Student: Which surface of the target, the ClpS adapter protein from Alcaligenaceae, does this minibinder cover?

Target: MSTNTTIDKEKLKAELTVDMVPPPLYQVIMLNDDFTTMDFVVDVLMHVFRKSADEAERIMLTIHYQGRAVCGIYPKDIAATRIHQVHQLAQQAQHPLKCIMEPVPA

Starting binder: DDDEDRLLRRNFRKFIKVLRYMFRRLRRRFGDDNPEITKFQEKIMDKLEKMDADELKEEFGDKFNSRRLIKEARRLFRFLRRYFRARRRQQ

Predicted complex (target, then binder):
Amino acid sequence: MSTNTTIDKEKLKAELTVDMVPPPLYQVIMLNDDFTTMDFVVDVLMHVFRKSADEAERIMLTIHYQGRAVCGIYPKDIAATRIHQVHQLAQQAQHPLKCIMEPVPA
Amino acid sequence: DDDEDRLLRRNFRKFIKVLRYMFRRLRRRFGDDNPEITKFQEKIMDKLEKMDADELKEEFGDKFNSRRLIKEARRLFRFLRRYFRARRRQQ
């Protein structure tokens, strides 16, 4: 007695499709302040976010003129690690530099 | 009008900070006492000081375009690095 073979295929296909949803990504965003030096911002962008000198300067200028910039896009746990590294370096250098994370827009 | 003046002064200060950063980086690379860098800095500052009110509003007023200014600042910085690298070879 064969039962629901066609229905089972459709159910299996639906379950496999749902399991293929990619994990969410987060943007790490660096915020401008009036006290952190431009040199320090460039150094952090190069060492924590692995930017070239030229790209680090572009991002630093974006923070300076626009108030904020995306520094990188990561899974949530890696984004949190990068933010923590920035805040540790800033604290050691006595700068109030801050980063936040936001989900990547759809 | 007070909001326009405040915006103009803020944008001008932002631009001056970028220029100071650029010349500090040039001096670190090509010498703190380099008179050619000082001459370029004085030329730029003299040009800015000679801008009249209409020129200042055009450049730093409510039509201020931060994307364009970022692009122009990067072009200037790359140009100055190349220029001073070439002059160091002649010495």
């Amino acid at each position: 007695m064969s039962t629901n073979t066609t229905i089972d295929k459709e159910k299996l296909k639906a379950e496999l499709t749902v399991d293929m949803v990619p994990p969410p990504l987060y943007q790490v965003i660096m915020l401008n302040d009036d006290f952190t030096t431009m040199d320090f911002v460039v150094d952090v962008l190069m060492h924590v976010f692995r930017k070239s000198a030229d790209e680090a300067e572009r991002i630093m200028l974006t923070i300076h003129y626009q108030g904020r910039a995306v520094c990188g896009i990561y899974p949530k746990d890696i984004a949190a690690t990068r933010i923590h590294q920035v805040h540790q370096l800033a604290q050691q250098a006595q700068h109030p530099l801050k980063c936040i994370m936001e989900p990547v827009p759809a | 009008d007070d909001d326009e003046d405040r915006l103009l002064r803020r944008n001008f200060r932002k631009f001056i900070k970028v220029l100071r950063y650029m010349f500090r980086r040039l001096r670190r690379r090509f010498g703190d006492d380099n008179p050619e860098i000082t001459k370029f800095q004085e030329k730029i500052m003299d040009k800015l000081e000679k801008m009249d009110a209409d020129e200042l509003k055009e450049e730093f007023g409510d039509k201020f375009n931060s994307r364009r200014l970022i692009k122009e600042a990067r072009r200037l910085f790359r140009f100055l690095r190349r220029y001073f690298r070439a002059r160091r070879r002649q010495q």

Tutor: A mostly helical patch, where target M38, V42, M60, L61, H64 and Y65 lie beside acidic D39, D54 and E57. Binder helices 1 and 4 and a loop cover it. All structures and outcomes here are model predictions, untested by experiment.

Student: Binder R74 pairs with target D54 but lies against positive R58. Is the binder improved by R to M at position 74?

Tutor: It appears so, greatly. M74 packs against target D54, E57, R58 and L61, and binder A73 gains contact with L61. Methionine probably relieves repulsion while adding nonpolar contact. This becomes the incumbent, the design to beat.

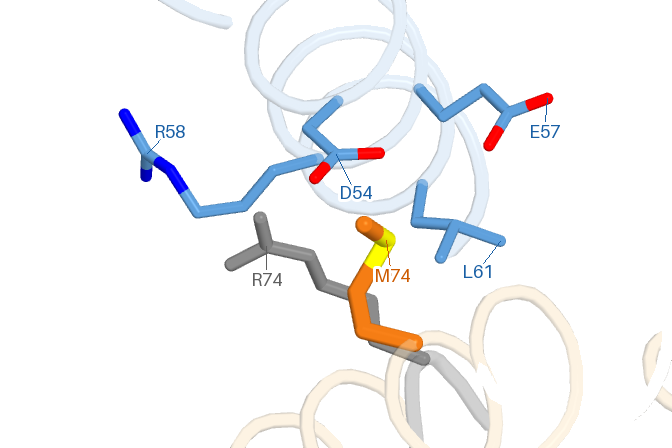
R to M at position 74 beside target D54, E57, R58 and L61, with the old side chain gray, the new orange and target residues blue. Here and below, any dashes link polar atoms that lie close in one sampled model; the text goes by what most predictions agree on, which may be fewer bonds.

Student: Next come M to E at position 74, F to M at 77 and R to Y at 81. M74 has those contacts, F77 touches target E57 and L61, and R81 pairs with D54 and E57. Should I expect binding to hold or change?

Tutor: Expect a change, much for the worse, with no reliable placement. Glutamate beside target acids could be repelled, but no mutation is isolated.

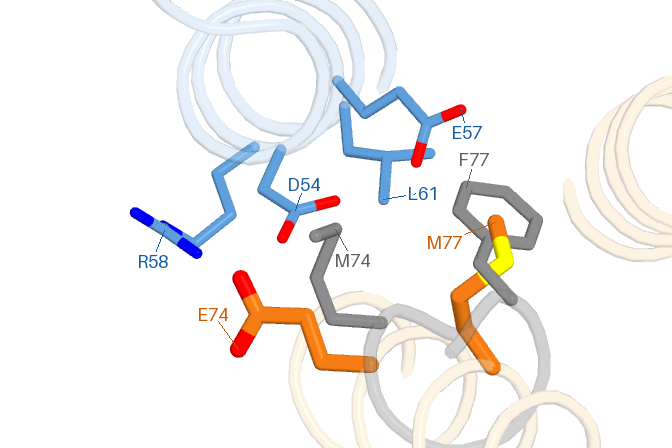
M to E at position 74 and F to M at 77, near target D54, E57, R58 and L61.

Student: Would R to P at position 78, replacing a salt bridge to target D54, strengthen the grip?

Tutor: No, the predicted grip weakens sharply and the pose becomes uncertain. Proline removes the charge and probably disrupts helix 4.

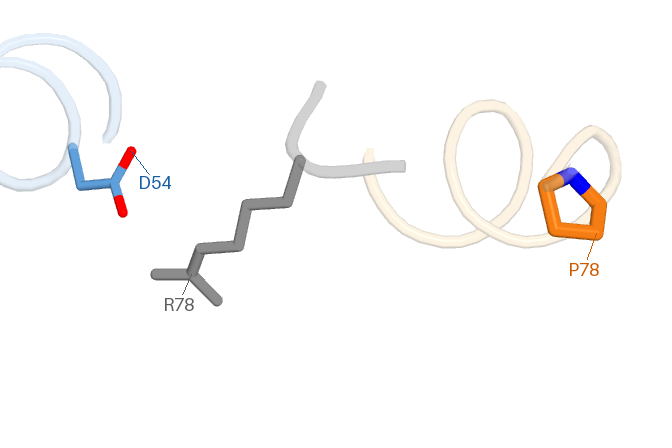
R to P at position 78 near target D54, overlaid on the incumbent's pose.

Student: V18 touches target L61 and Y65; binder S66 touches Y65 and hydrogen-bonds to target Q66. Do V to K at position 18 and S to Q at 66 improve things?

Tutor: It appears not; binding worsens greatly, with no dependable arrangement. Burying lysine against nonpolar residues may be costly, though either mutation could be responsible.

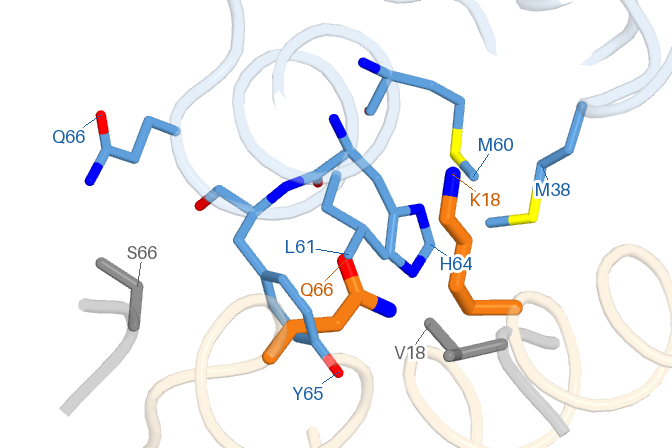
V to K at position 18 and S to Q at 66 near target L61, Y65 and Q66, overlaid on the incumbent's pose.

Student: K14 rests on target H64 and Y65, with a backbone hydrogen bond to H64. Should K to F at position 14 leave binding intact?

Tutor: Predicted binding deteriorates badly, and docking is uncertain. A rigid ring may fit poorly where flexible lysine lay.

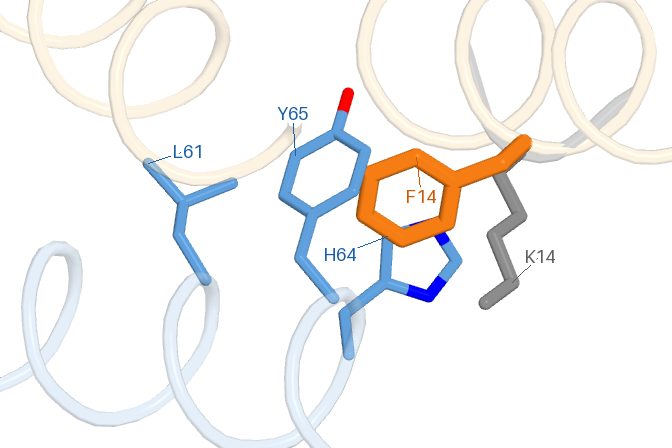
K to F at position 14 near target H64 and Y65, overlaid on the incumbent's pose.

Student: K17 also leans on target H64. Would K to I at position 17 tighten the grip?

Tutor: No, the modelled grip is far weaker, without a trustworthy pose. Perhaps branched isoleucine cannot match lysine's reach.

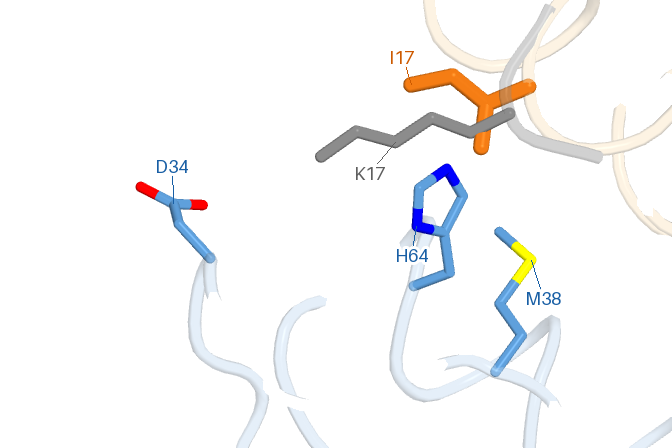
K to I at position 17 near target D34, M38 and H64.

Student: I70 contacts target L61, T62 and Y65, and R81 bridges to D54 and E57. Is the binder improved by I to T at position 70 with R to S at 81?

Tutor: It appears not; it fares far worse and finds no convincing position. Reduced nonpolar character, lost charge pairing or both could explain it.

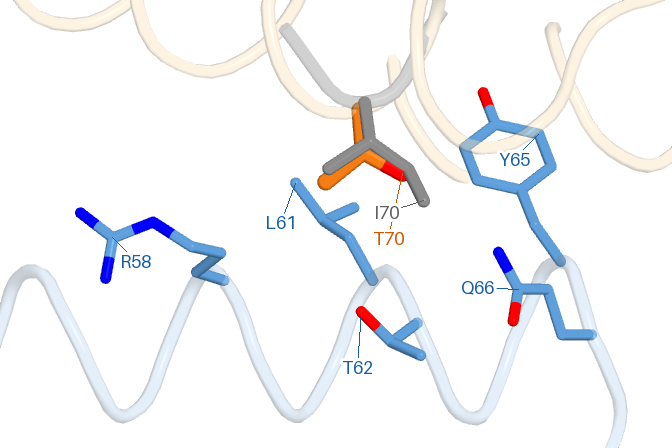
I to T at position 70 near target L61, T62 and Y65.

Student: What should I expect from K to Y at position 14, V to M at 18 and R to Y at 25? K14 and V18 cover target H64, L61 and Y65, while R25 pairs with D39.

Tutor: A large predicted loss, with the complex unresolved. Crowding or the missing salt bridge may contribute.

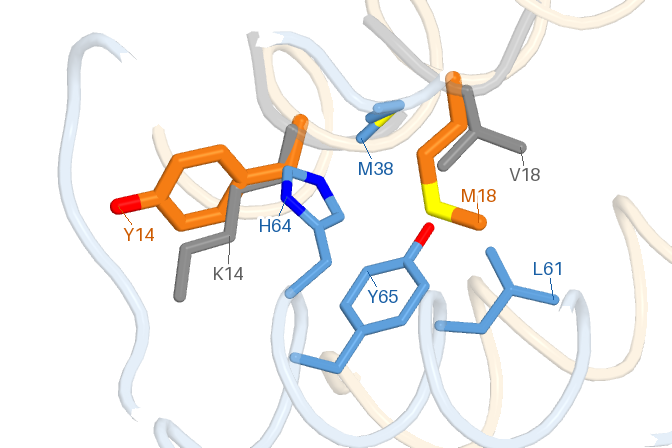
K to Y at position 14 and V to M at 18 near target L61, H64 and Y65, overlaid on the incumbent's pose.

Student: Binder F64 touches target Y65, and I70 touches L61, T62 and Y65. Would F to W at position 64 with I to V at 70 strengthen the grip?

Tutor: Yes, predicted binding strengthens, giving a new incumbent. V70 keeps target L61 and Y65, W64 has no consistent contact, and binder S66 loses its hydrogen bond to target Q66. These contacts don't explain the gain.

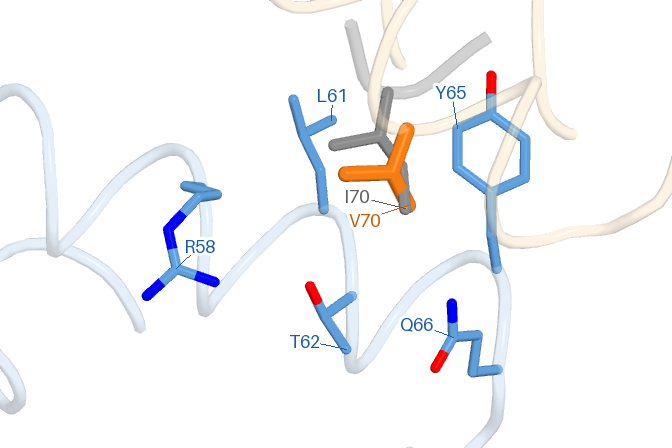
I to V at position 70 near target L61, T62 and Y65.

Student: M74 now lies against target E57, R58 and L61. Is M to Y at position 74 an improvement?

Tutor: It appears not; binding worsens drastically, and no clear pose emerges. The ring is probably too bulky here.

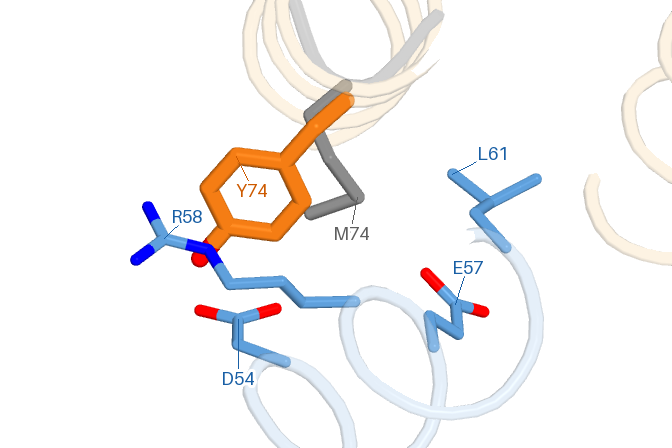
M to Y at position 74 near target D54, E57, R58 and L61.

Student: Take L to P at position 69, A to D at 73 and F to M at 77, which touch target Y65, L61 and E57 respectively. Should binding hold or change?

Tutor: Expect a change for the better; this becomes the incumbent. P69 and M77 keep their partners, while D73 touches and hydrogen-bonds to target Y65. Binder W64 now meets Y65, and S66 trades that contact for a backbone hydrogen bond to target Q66. The added bonds may help, but no mutation earns sole credit.

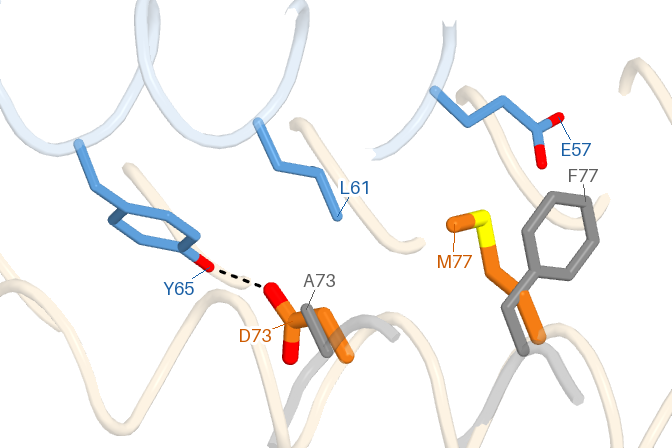
F to M at position 77 and A to D at 73, near target E57, L61 and Y65.

Student: D2 has no stable target contact, and R25 pairs with target D39 and D43. Would D to E at position 2 with R to Q at 25 strengthen the grip?

Tutor: No, the computed grip weakens greatly, leaving the placement doubtful. Losing R25's charge is the likelier cause.

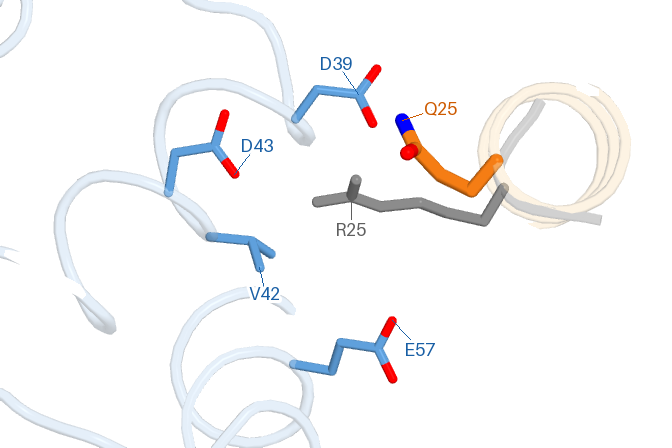
R to Q at position 25 near target D39 and D43, overlaid on the incumbent's pose.

Student: Binder E36 makes no lasting target contact. Does E to D at position 36 improve things?

Tutor: It appears not; little changes, so the incumbent stays. D36 likewise sits off the interface, presumably explaining the tolerance.

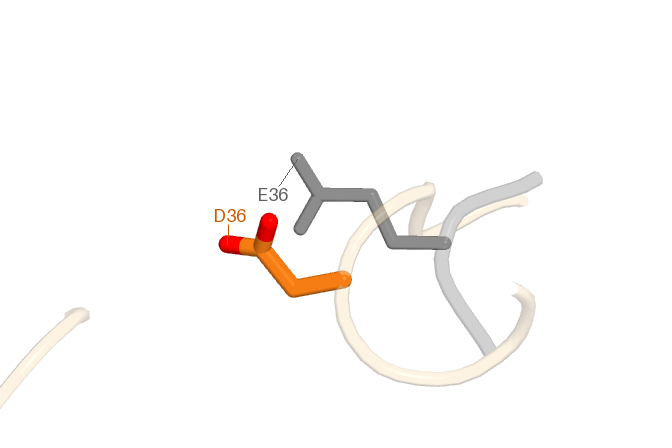
E to D at position 36, with no target residue close enough to draw.

Student: K14 hydrogen-bonds to target H64's backbone, and D73 to Y65. Should K to H at position 14 with D to F at 73 preserve binding?

Tutor: Expect a change, much for the worse. H14 still bonds to target H64, but F73 only packs against Y65. Binder S66 shifts from target Q66 to Y65, and M77 loses E57. Lost hydrogen bonds may matter, though the mutations cannot be separated.

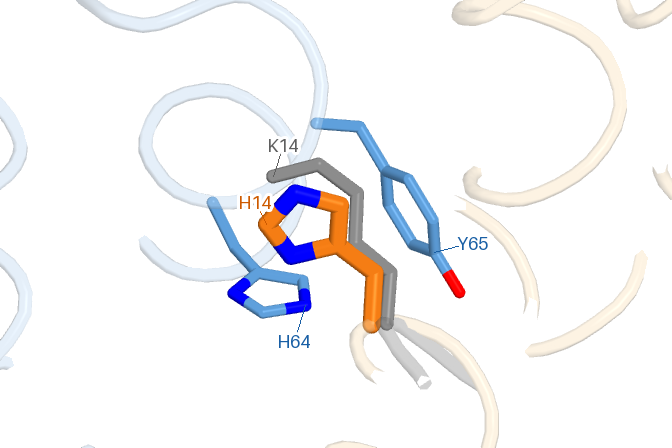
K to H at position 14 near target H64 and Y65.

Student: R24 and R28 pair with target D39, and R67 grazes Q66. Would R to Q at position 24, R to F at 28 and R to N at 67 strengthen the grip?

Tutor: No, predicted binding falls steeply, with no settled orientation. Stripping positive charge from around target D39 probably hurts.

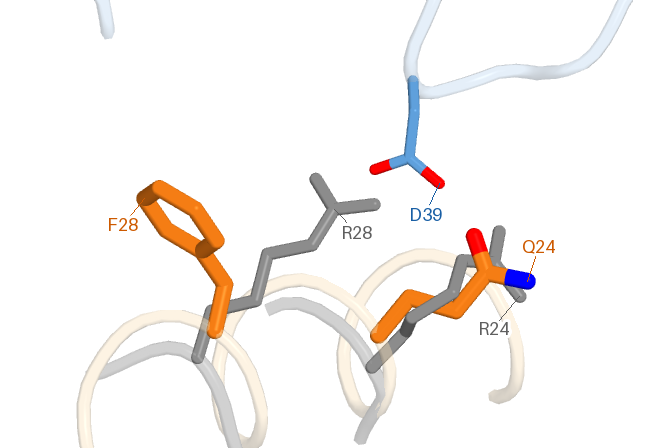
R to Q at position 24 and R to F at 28 near target D39, overlaid on the incumbent's pose.

Student: Neither binder I44 nor K57 steadily touches the target. Is the binder improved by I to L at position 44 and K to R at 57?

Tutor: It appears not; it fares about the same and the incumbent remains. Both conservative replacements stay off the interface.

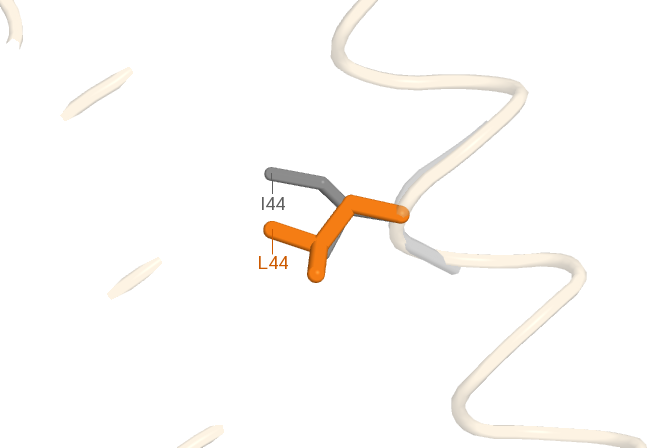
I to L at position 44, with no target residue close enough to draw.

Student: V18 touches target L61 and Y65, M74 spans D54, E57, R58 and L61, and R81 pairs with E57. What should I expect from V to E at position 18, M to L at 74 and R to H at 81?

Tutor: Much worse predicted binding, without a credible pose. Buried charge, altered packing and a lost salt bridge are all suspects.

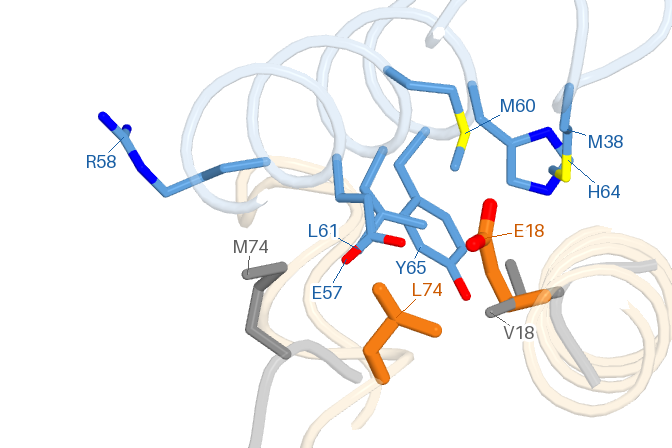
V to E at position 18 and M to L at 74 near target E57, L61 and Y65, overlaid on the incumbent's pose.

Student: Which design is best overall?

Tutor: The one carrying W64, P69, V70, D73, M74 and M77. Its interface is confidently modelled, and predicted binding far exceeds the start's.

Final binder: DDDEDRLLRRNFRKFIKVLRYMFRRLRRRFGDDNPEITKFQEKIMDKLEKMDADELKEEFGDKWNSRRPVKEDMRLMRFLRRYFRARRRQQ

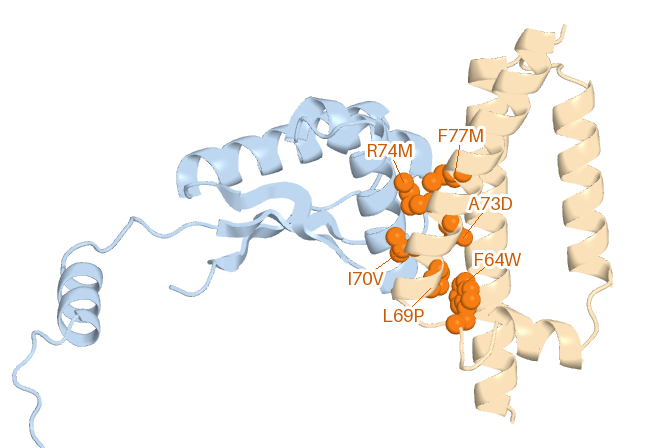
The whole final complex, target pale blue and binder pale orange, with side chains that differ from the start as orange spheres.

Student: So what does this target want?

Tutor: The predictions favor a nonpolar center flanked by positive charge. Flexible, uncharged M74 is the clearest gain. Small nonpolar V18 and V70 cover target L61 and Y65, while K14 and K17 lie along H64. Binder Y21, never varied, spans target M38, V42 and M60 and hydrogen-bonds to E57.

Binder R24, R25 and R28 face target D39, while R78 and R81 meet D54 and E57. Around target Y65, binder W64, P69 and hydrogen-bonding D73 are favored, though only in combinations.

Avoid rings at binder position 14, isoleucine at 17, arginine or tyrosine at 74 and proline at 78. Charge at 18 and removal of the flanking arginines also look unfavorable, although that evidence comes mostly from combined mutations.